# Designing a nanobody against a Planctomycetia protein

The starting design is a 126-residue nanobody that rests its third binding loop, CDR3, against the strands and nearby loops of its target, a gamma-butyrobetaine hydroxylase-like N-terminal domain-containing protein from Planctomycetia.

Target: MALSLDRIEGTTMTPSAINRHDDIKQLQVVWPDGLDVMVSYRQVRLECHCAHCVDEWTGKPLLDPDTVPLDVAIEKLELRGNYAIKISWTDGHDTGLYTWTRLAEITRNDDSSTI

Starting design: QVQLVESGGGLVQAGGSLRLSCAASGRTSRIYAMGWFRQAPGKEREIVGAIRWSDGSTYYADSVRGRVTISRDYAQNTVYLQMNSLKPEDTAVYYCAATDIVLDLDEPNLRFMQYWGQGTQVTVSS

A model of the two together, with the target as the first chain:
């Protein structure tokens, strides 16, 4: 709790910009500390944590990566309140809600992260 | 891939009126909302107001409410800012902005504009 949740949800962890780059199929997320990250649409789609993609009780992946087209793109991007974006994908998936915390996990390095 | 060009800025006396225009070109079919922002010297850029493209719904910041009107020419992809009863504190560079992100027209969400013009100077003399 004390490590990051309030700071992730606060001013420094709310994105400064979110831009679609449809020609290269990348989402740009700019953070208040200056971090500017390009992440592929397919990566963002594969990292969806909605109830259709991840079991809420067990955390087990439900999404089969092979069902996600290589050329998947954003159909519509919506702000939800002041805490998330919802992405409707060209593969028909439209339940993907990405909180600022989730976007930070996808786009930012943190000290506890290992890849 | 949207370009925005502002026009109509200039010098005006306090109490006067000025109309700014912003023409959008490029891939304009997905524009959800357009808006006006301003930045005075030494201050952060702030929202003036915005208009939803589909239905013409508007939002105005409290600092300008009652003195400005935003309208659109849907066919020409142009948004206007009519400013009346101008005060010296309205002196700023005024920026047009647009977004294809679906959002509520309120101040926290309107910071997520994707496309920006180069700005036009408005100077209000006393």
């Amino acid at each position: 709790m004390a490590l990051s949740l309030d700071r992730i949800e606060g001013t420094t962890m709310t994105p400064s910009a979110i831009n679609r780059h449809d020609d290269i199929k990348q989402l740009q997320v700019v953070w208040p500390d200056g971090l500017d990250v390009m992440v592929s649409y397919r990566q963002v789609r594969l990292e969806c944590h909605c109830a259709h993609c991840v079991d809420e009780w067990t955390g087990k992946p439900l999404l089969d990566p092979d069902t996600v087209p290589l050329d998947v793109a954003i159909e519509k991007l919506e702000l939800r309140g002041n805490y998330a974006i919802k992405i409707s994908w060209t593969d028909g998936h439209d339940t993907g809600l990405y909180t600022w915390t989730r976007l930070a996990e996808i786009t930012r390095n943190d000290d506890s992260s290992t890849i | 891939q949207v370009q925005l060009v502002e026009s109509g800025g200039g010098l005006v006396q306090a109490g006067g009126s000025l109309r700014l225009s912003c023409a959008a070109s490029g891939r304009t079919s997905r524009i959800y909302a357009m808006g006006w922002f301003r930045q005075a010297p030494g201050k952060e850029r702030e929202i003036v107001g915005a208009i939803r493209w589909s239905d013409g719904s508007t939002y105005y910041a409290d600092s300008v409410r009652g003195r400005v009107t935003i309208s659109r020419d849907y066919a020409q992809n142009t948004v206007y800012l009519q400013m009346n009863s101008l005060k010296p504190e309205d002196t700023a560079v005024y920026y047009c902005a647009a977004t294809d992100i679906v959002l509520d027209l309120d101040e926290p969400n309107l910071r997520f504009m994707q496309y920006w013009g180069q700005g036009t100077q408005v100077t209000v003399s006393s």

Numbering is sequential along each chain, not an antibody scheme, and residues are the binder's unless marked as the target's. In CDR3, Val102 makes backbone hydrogen bonds with target Leu77 and Leu79. Ile101 lies along that strand, Leu103 and Asn109 touch target Leu79, and Phe112 nestles among target Thr14, Pro15, Ile18, Leu79 and Trp100. In CDR1, Arg30 sits near the like charge of target Arg20.

All structures and effects here come from computation, not experiment.

## Trial 1

How would you characterise the effect of p.Arg30His + p.Gln114Arg on binding?

Result: Neutral, with predicted binding about unaltered. His30 removes the like-charge pairing, while Arg114 in CDR3 turns glancing contacts into packing with target Asn19 and a hydrogen bond to the target Arg20 backbone. Even so, the start remains the running best.

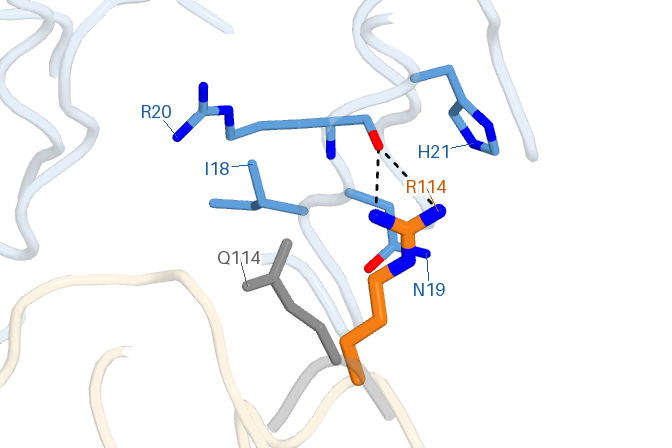
The p.Gln114Arg site, with the old side chain gray, the new one orange, and target Ile18 to His21 blue. In every panel, a dashed line is a polar contact in that particular model; the text follows the consensus of the predictions, so the two can differ.

## Trial 2

Should p.Arg30His + p.Leu103Gly + p.Gln114Arg be considered a downgrade from the running best?

Result: Yes, a severe predicted downgrade, with no reliable pose. Only Gly103 differs from trial 1. In this background, losing leucine's contact with target Leu79 and loosening the backbone may unsettle CDR3.

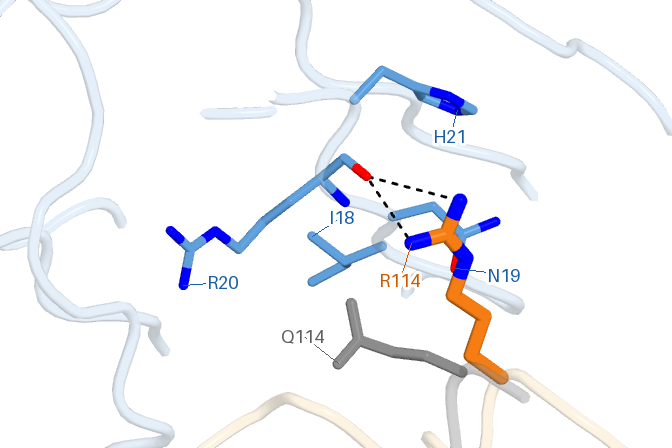
p.Gln114Arg beside target Asn19 and Arg20.

## Trial 3

Does p.Arg30His + p.Val102Asp undermine what the running best already does well?

Result: No, it is predicted to keep pace, and is not adopted. Asp102 retains valine's backbone bonds and adds a salt bridge to target Lys76, but repulsion from target Glu78 may offset that gain.

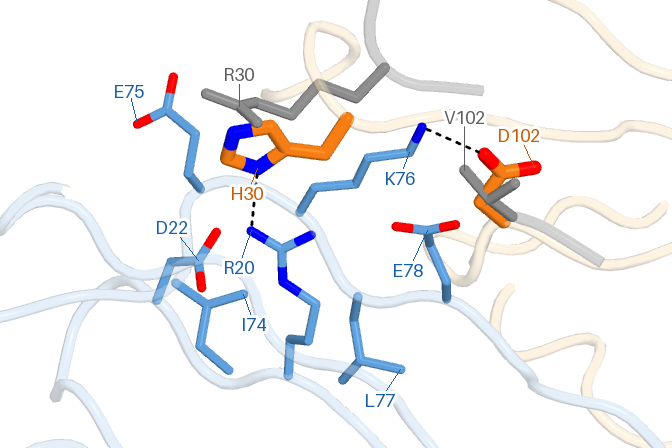
p.Val102Asp + p.Arg30His with target Arg20, Asp22, Lys76 and Glu78.

## Trial 4

Is p.Arg30His + p.Asp100Glu + p.Gln114Arg likely to strengthen binding?

Result: Yes, stronger binding is predicted, and all three mutations carry forward. Glu100 in CDR3 is the only addition to trial 1. Aspartate merely grazes target Arg20, whereas glutamate lies against it, suggesting that the longer acid reaches this positive residue better.

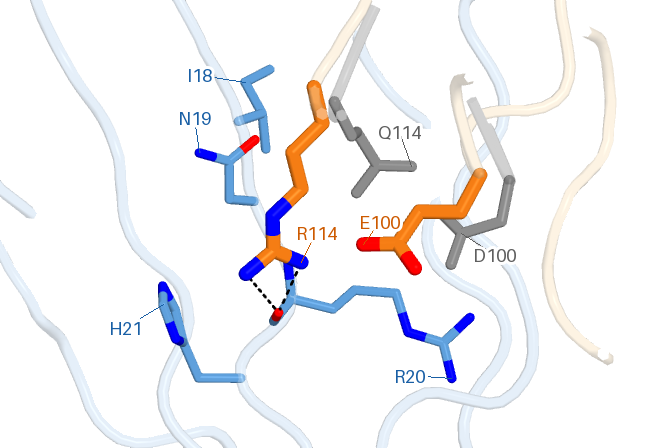
p.Gln114Arg + p.Asp100Glu near target Asn19 and Arg20.

## Trial 5

What effect does p.Glu100Pro + p.Phe112Glu have on binding?

Result: Very unfavourable: predicted binding suffers, and the pose becomes uncertain. Proline removes the acid beside target Arg20, and Glu112 puts a charge where a ring met hydrophobic target Ile18 and Leu79. Either could be responsible.

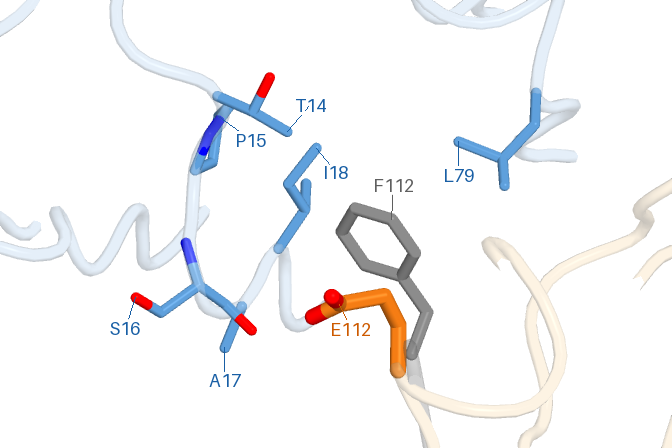
p.Phe112Glu laid onto the earlier pose, near target Ala17, Ile18 and Leu79.

## Trial 6

Would p.Leu110Phe count as a downgrade?

Result: No, it is a predicted upgrade and becomes the running best. Neither side chain at this CDR3 position steadily touches the target, so direct contacts do not explain the gain. The effect may be indirect: His30 gains a hydrogen bond to target Asp22, and Asn109 to target Asn82, while Leu103 eases off target Leu79.

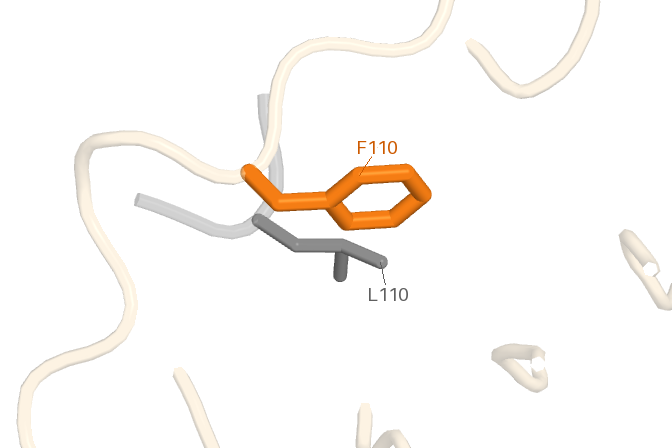
p.Leu110Phe, with no target residue close enough to draw.

## Trial 7

Does p.Arg27Ala + p.Tyr32Val + p.Arg111Gly undermine the running best?

Result: No, it keeps pace in the prediction, and the running best stands. In CDR1, position 27 loses a faint contact with target Asp23, and position 32 lets go of target Glu75 and Lys76. In CDR3, position 111 leaves target Thr14. These contacts may be dispensable, or balanced by Asp104's new hydrogen bond to the target Gly81 backbone.

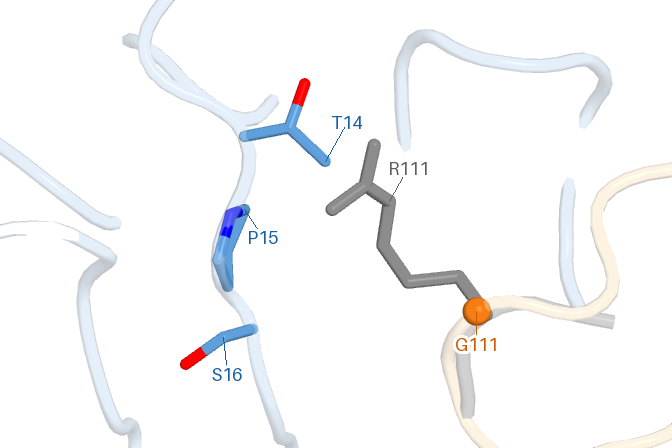
p.Arg111Gly beside target Thr14, Pro15 and Ser16.

## Trial 8

Is p.Glu107Gln + p.Arg111Asp likely to tighten binding?

Result: No, much weaker binding is predicted, without a dependable pose. Glu107 only brushed target Gly81, while Arg111 leaned on target Thr14. Since trial 7 tolerates glycine at 111, the new negative charge is a likelier cause than the missing arginine, though Gln107 may contribute.

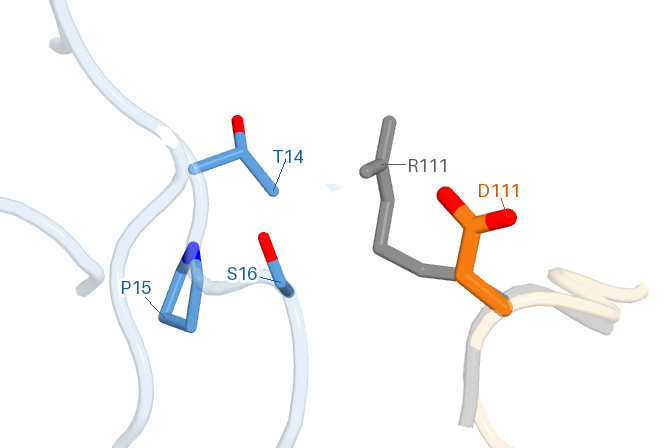
p.Arg111Asp laid onto the earlier pose, beside target Thr14 to Ser16.

## Trial 9

How would you characterise the effect of p.Val102Asp + p.Leu103Gly?

Result: Favourable: predicted binding improves, and both mutations are kept. Asp102 adds the salt bridge to target Lys76 and preserves the backbone pairing. Leu103 now only skims target Leu79, which may make glycine less costly than in trial 2. The mutations' separate contributions are unknown.

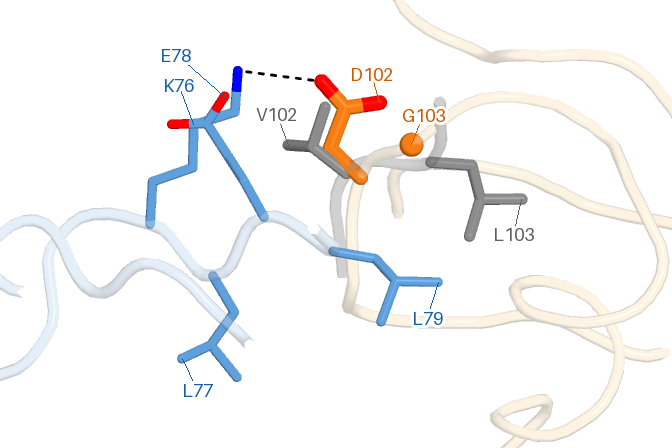
p.Val102Asp + p.Leu103Gly along target Lys76 to Leu79.

## Trial 10

Should we consider p.His30Gln + p.Arg114Thr a downgrade?

Result: Yes, a large predicted downgrade. Gln30 still engages target Arg20 but loses the hydrogen bond to target Asp22. The shorter Thr114 touches target Asn19 but no longer bonds to the target Arg20 backbone. Both losses plausibly matter.

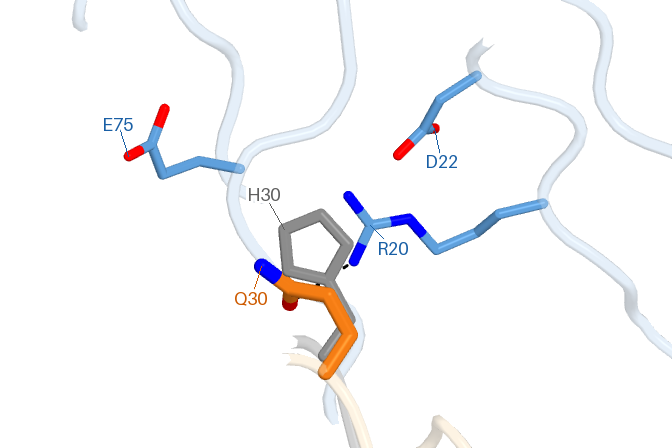
p.His30Gln among target Arg20, Asp22 and Glu75.

## Trial 11

Does p.Arg27Trp + p.Arg111Tyr + p.Arg114Lys undermine the existing fit?

Result: Yes, it is predicted to undermine it badly, leaving no trustworthy pose. Arg27 formed a salt bridge with target Asp22, Arg111 a hydrogen bond with target Asn82, and Arg114 another with the target Arg20 backbone. The replacements may fail to reproduce these, but none can be singled out.

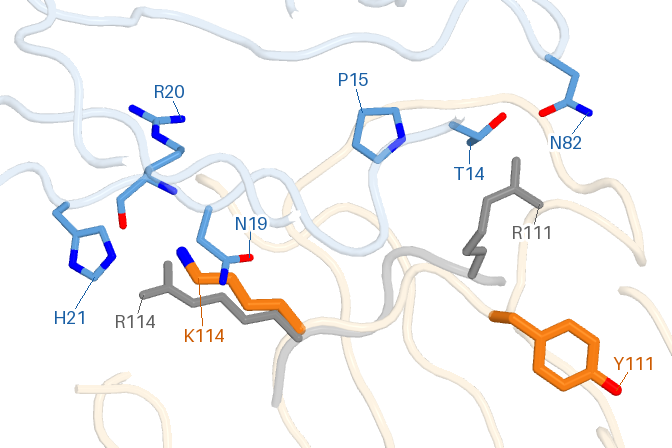
p.Arg114Lys + p.Arg111Tyr laid onto the earlier pose, near target Thr14, Asn19, Arg20 and Asn82.

## Trial 12

Is p.Ile101Pro likely to strengthen binding?

Result: No, it is expected to weaken it greatly, and the pose is unreliable. Ile101 fitted against target Leu77, Glu78, Leu79 and Ile85. Proline probably sacrifices that packing and distorts the adjoining backbone pairing.

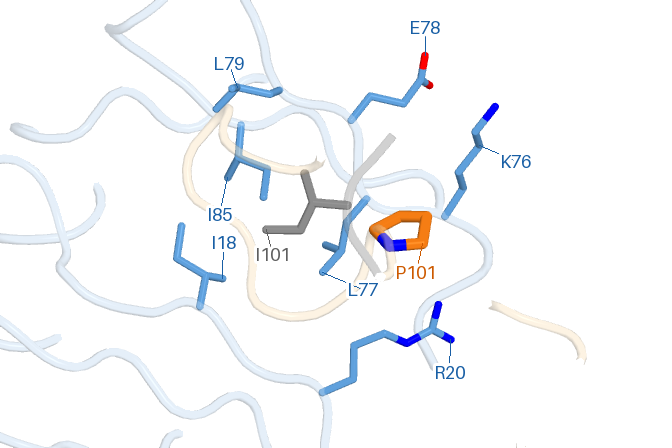
p.Ile101Pro laid onto the earlier pose, facing target Leu77, Leu79 and Ile85.

## Trial 13

What does p.Asp102Thr + p.Phe112Leu do to binding?

Result: Strongly unfavourable: modelled binding suffers, with no convincing pose. Threonine cannot form the salt bridge to target Lys76, and leucine may underfill the ring's space near target Ile18, Leu79 and Trp100. The trial does not separate these costs.

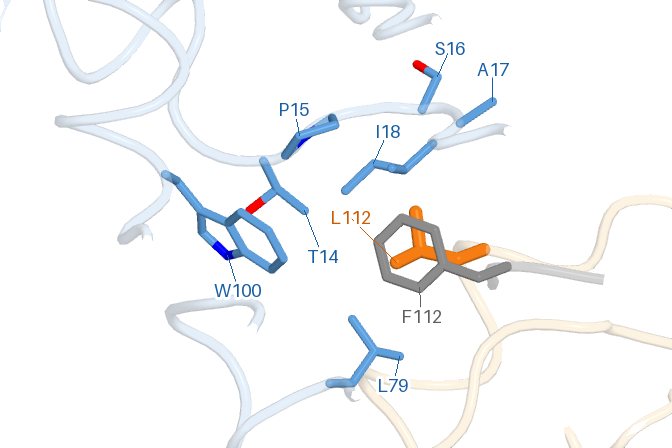
p.Phe112Leu among target Pro15, Ile18, Leu79 and Trp100.

## Trial 14

Is p.Glu100Pro alone a downgrade from the running best?

Result: Yes, a steep predicted downgrade. The binder adopts a different pose, with position 100 leaving target Arg20 for target Ser16 and Ala17 and a backbone bond to target Ile18. These new contacts apparently cannot replace the old arrangement.

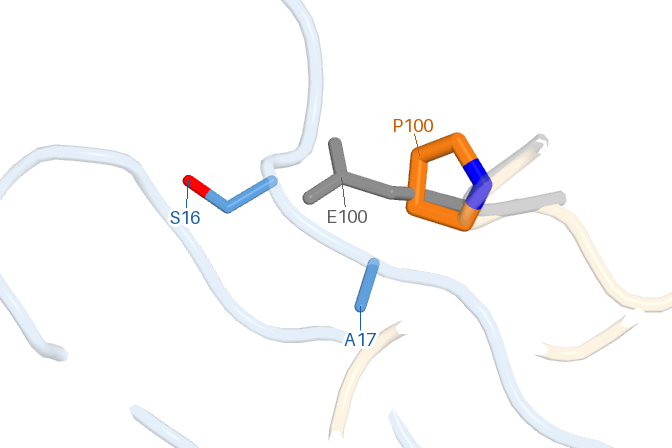
p.Glu100Pro near target Ser16 and Ala17, with the old binder laid onto the new pose.

## Trial 15

Does p.Glu100Phe + p.Phe112Ser + p.Arg114Tyr undermine what the running best does well?

Result: Yes, severely so in the prediction. The pose changes: Phe100 occupies much of Phe112's former patch, Ser112 retains only target Leu79, and Tyr114 moves to target Thr14, Leu79 and Asn82. The patch may attract the relocated ring at the expense of the overall fit.

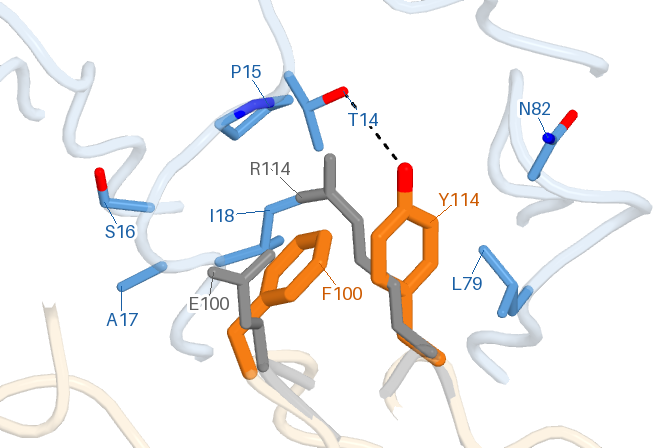
p.Glu100Phe + p.Arg114Tyr near target Thr14, Ile18, Leu79 and Asn82, with the old binder laid onto the new pose.

## Trial 16

Is stronger binding likely with p.Glu100Lys + p.Arg114Lys?

Result: No, computed binding is far weaker, and no secure pose emerges. Lys100 would replace an acid with a positive charge beside target Arg20, and Lys114 may miss arginine's bond to that residue's backbone. Neither explanation is tested alone.

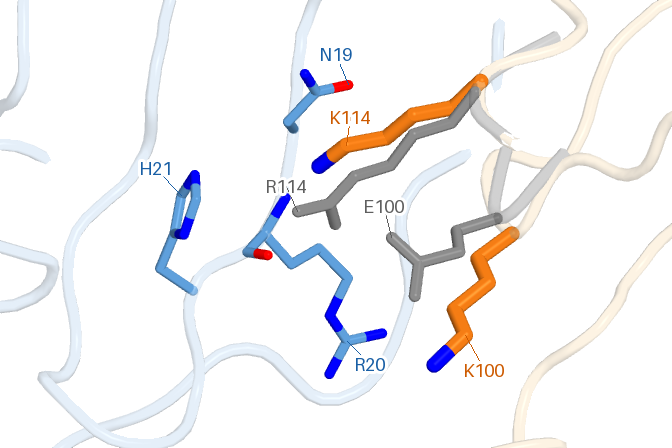
p.Glu100Lys + p.Arg114Lys laid onto the earlier pose, beside target Asn19 to His21.

## Trial 17

Should p.Asn109Phe + p.Phe112Tyr be considered a downgrade?

Result: No, it is a predicted upgrade, and both mutations are kept. Phe109 settles against hydrophobic target Leu79, which asparagine only grazed. Tyr112 loses contact with target Trp100 but keeps a ring against target Ile18 and Leu79, and adds a hydrogen bond to the target Pro15 backbone. Either mutation, or both, could supply the gain.

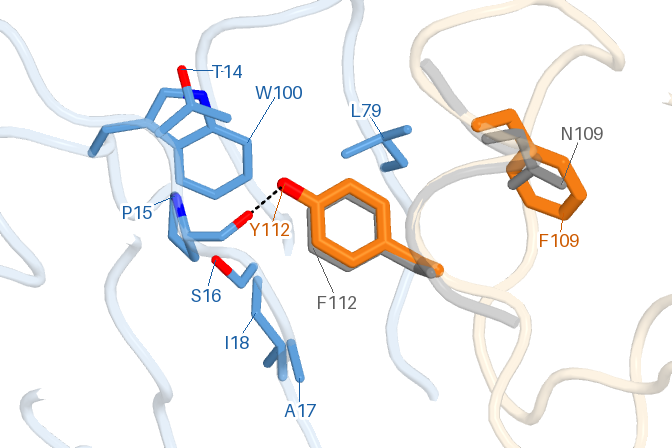
p.Phe112Tyr + p.Asn109Phe with target Pro15, Ile18, Leu79 and Trp100.

## What this target wants

The overall best is the trial 17 design, predicted to bind far better than the start, with a confidently modelled interface. It carries p.Arg30His + p.Asp100Glu + p.Val102Asp + p.Leu103Gly + p.Asn109Phe + p.Leu110Phe + p.Phe112Tyr + p.Gln114Arg.

Final design: QVQLVESGGGLVQAGGSLRLSCAASGRTSHIYAMGWFRQAPGKEREIVGAIRWSDGSTYYADSVRGRVTISRDYAQNTVYLQMNSLKPEDTAVYYCAATEIDGDLDEPFFRYMRYWGQGTQVTVSS

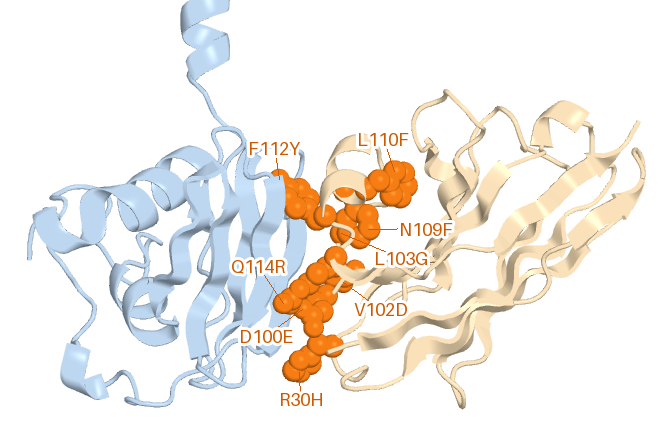
The final complex, with the target pale blue, the binder pale orange, and side chains changed from the start as orange spheres.

The predictions favour a CDR3 that pairs its backbone with target Leu77 and Leu79 at position 102, where aspartate also reaches target Lys76. Nearby, they favour hydrophobic cover from Ile101, Phe109 and an aromatic ring at 112, with Phe110 apparently helping indirectly. Around target Asn19, Arg20 and Asp22, they favour polar partners: a long acid at 100, and hydrogen bonds from His30 and Arg114. Of the retained mutations, only those at 100 and 110 show an isolated benefit.

The predictions disfavour proline at 100 or 101, and the cost of glycine at 103 depends on its surroundings. Combined mutations also caution against a positive charge at 100, an acid at 111, losing the ring at 112, or replacing Arg114.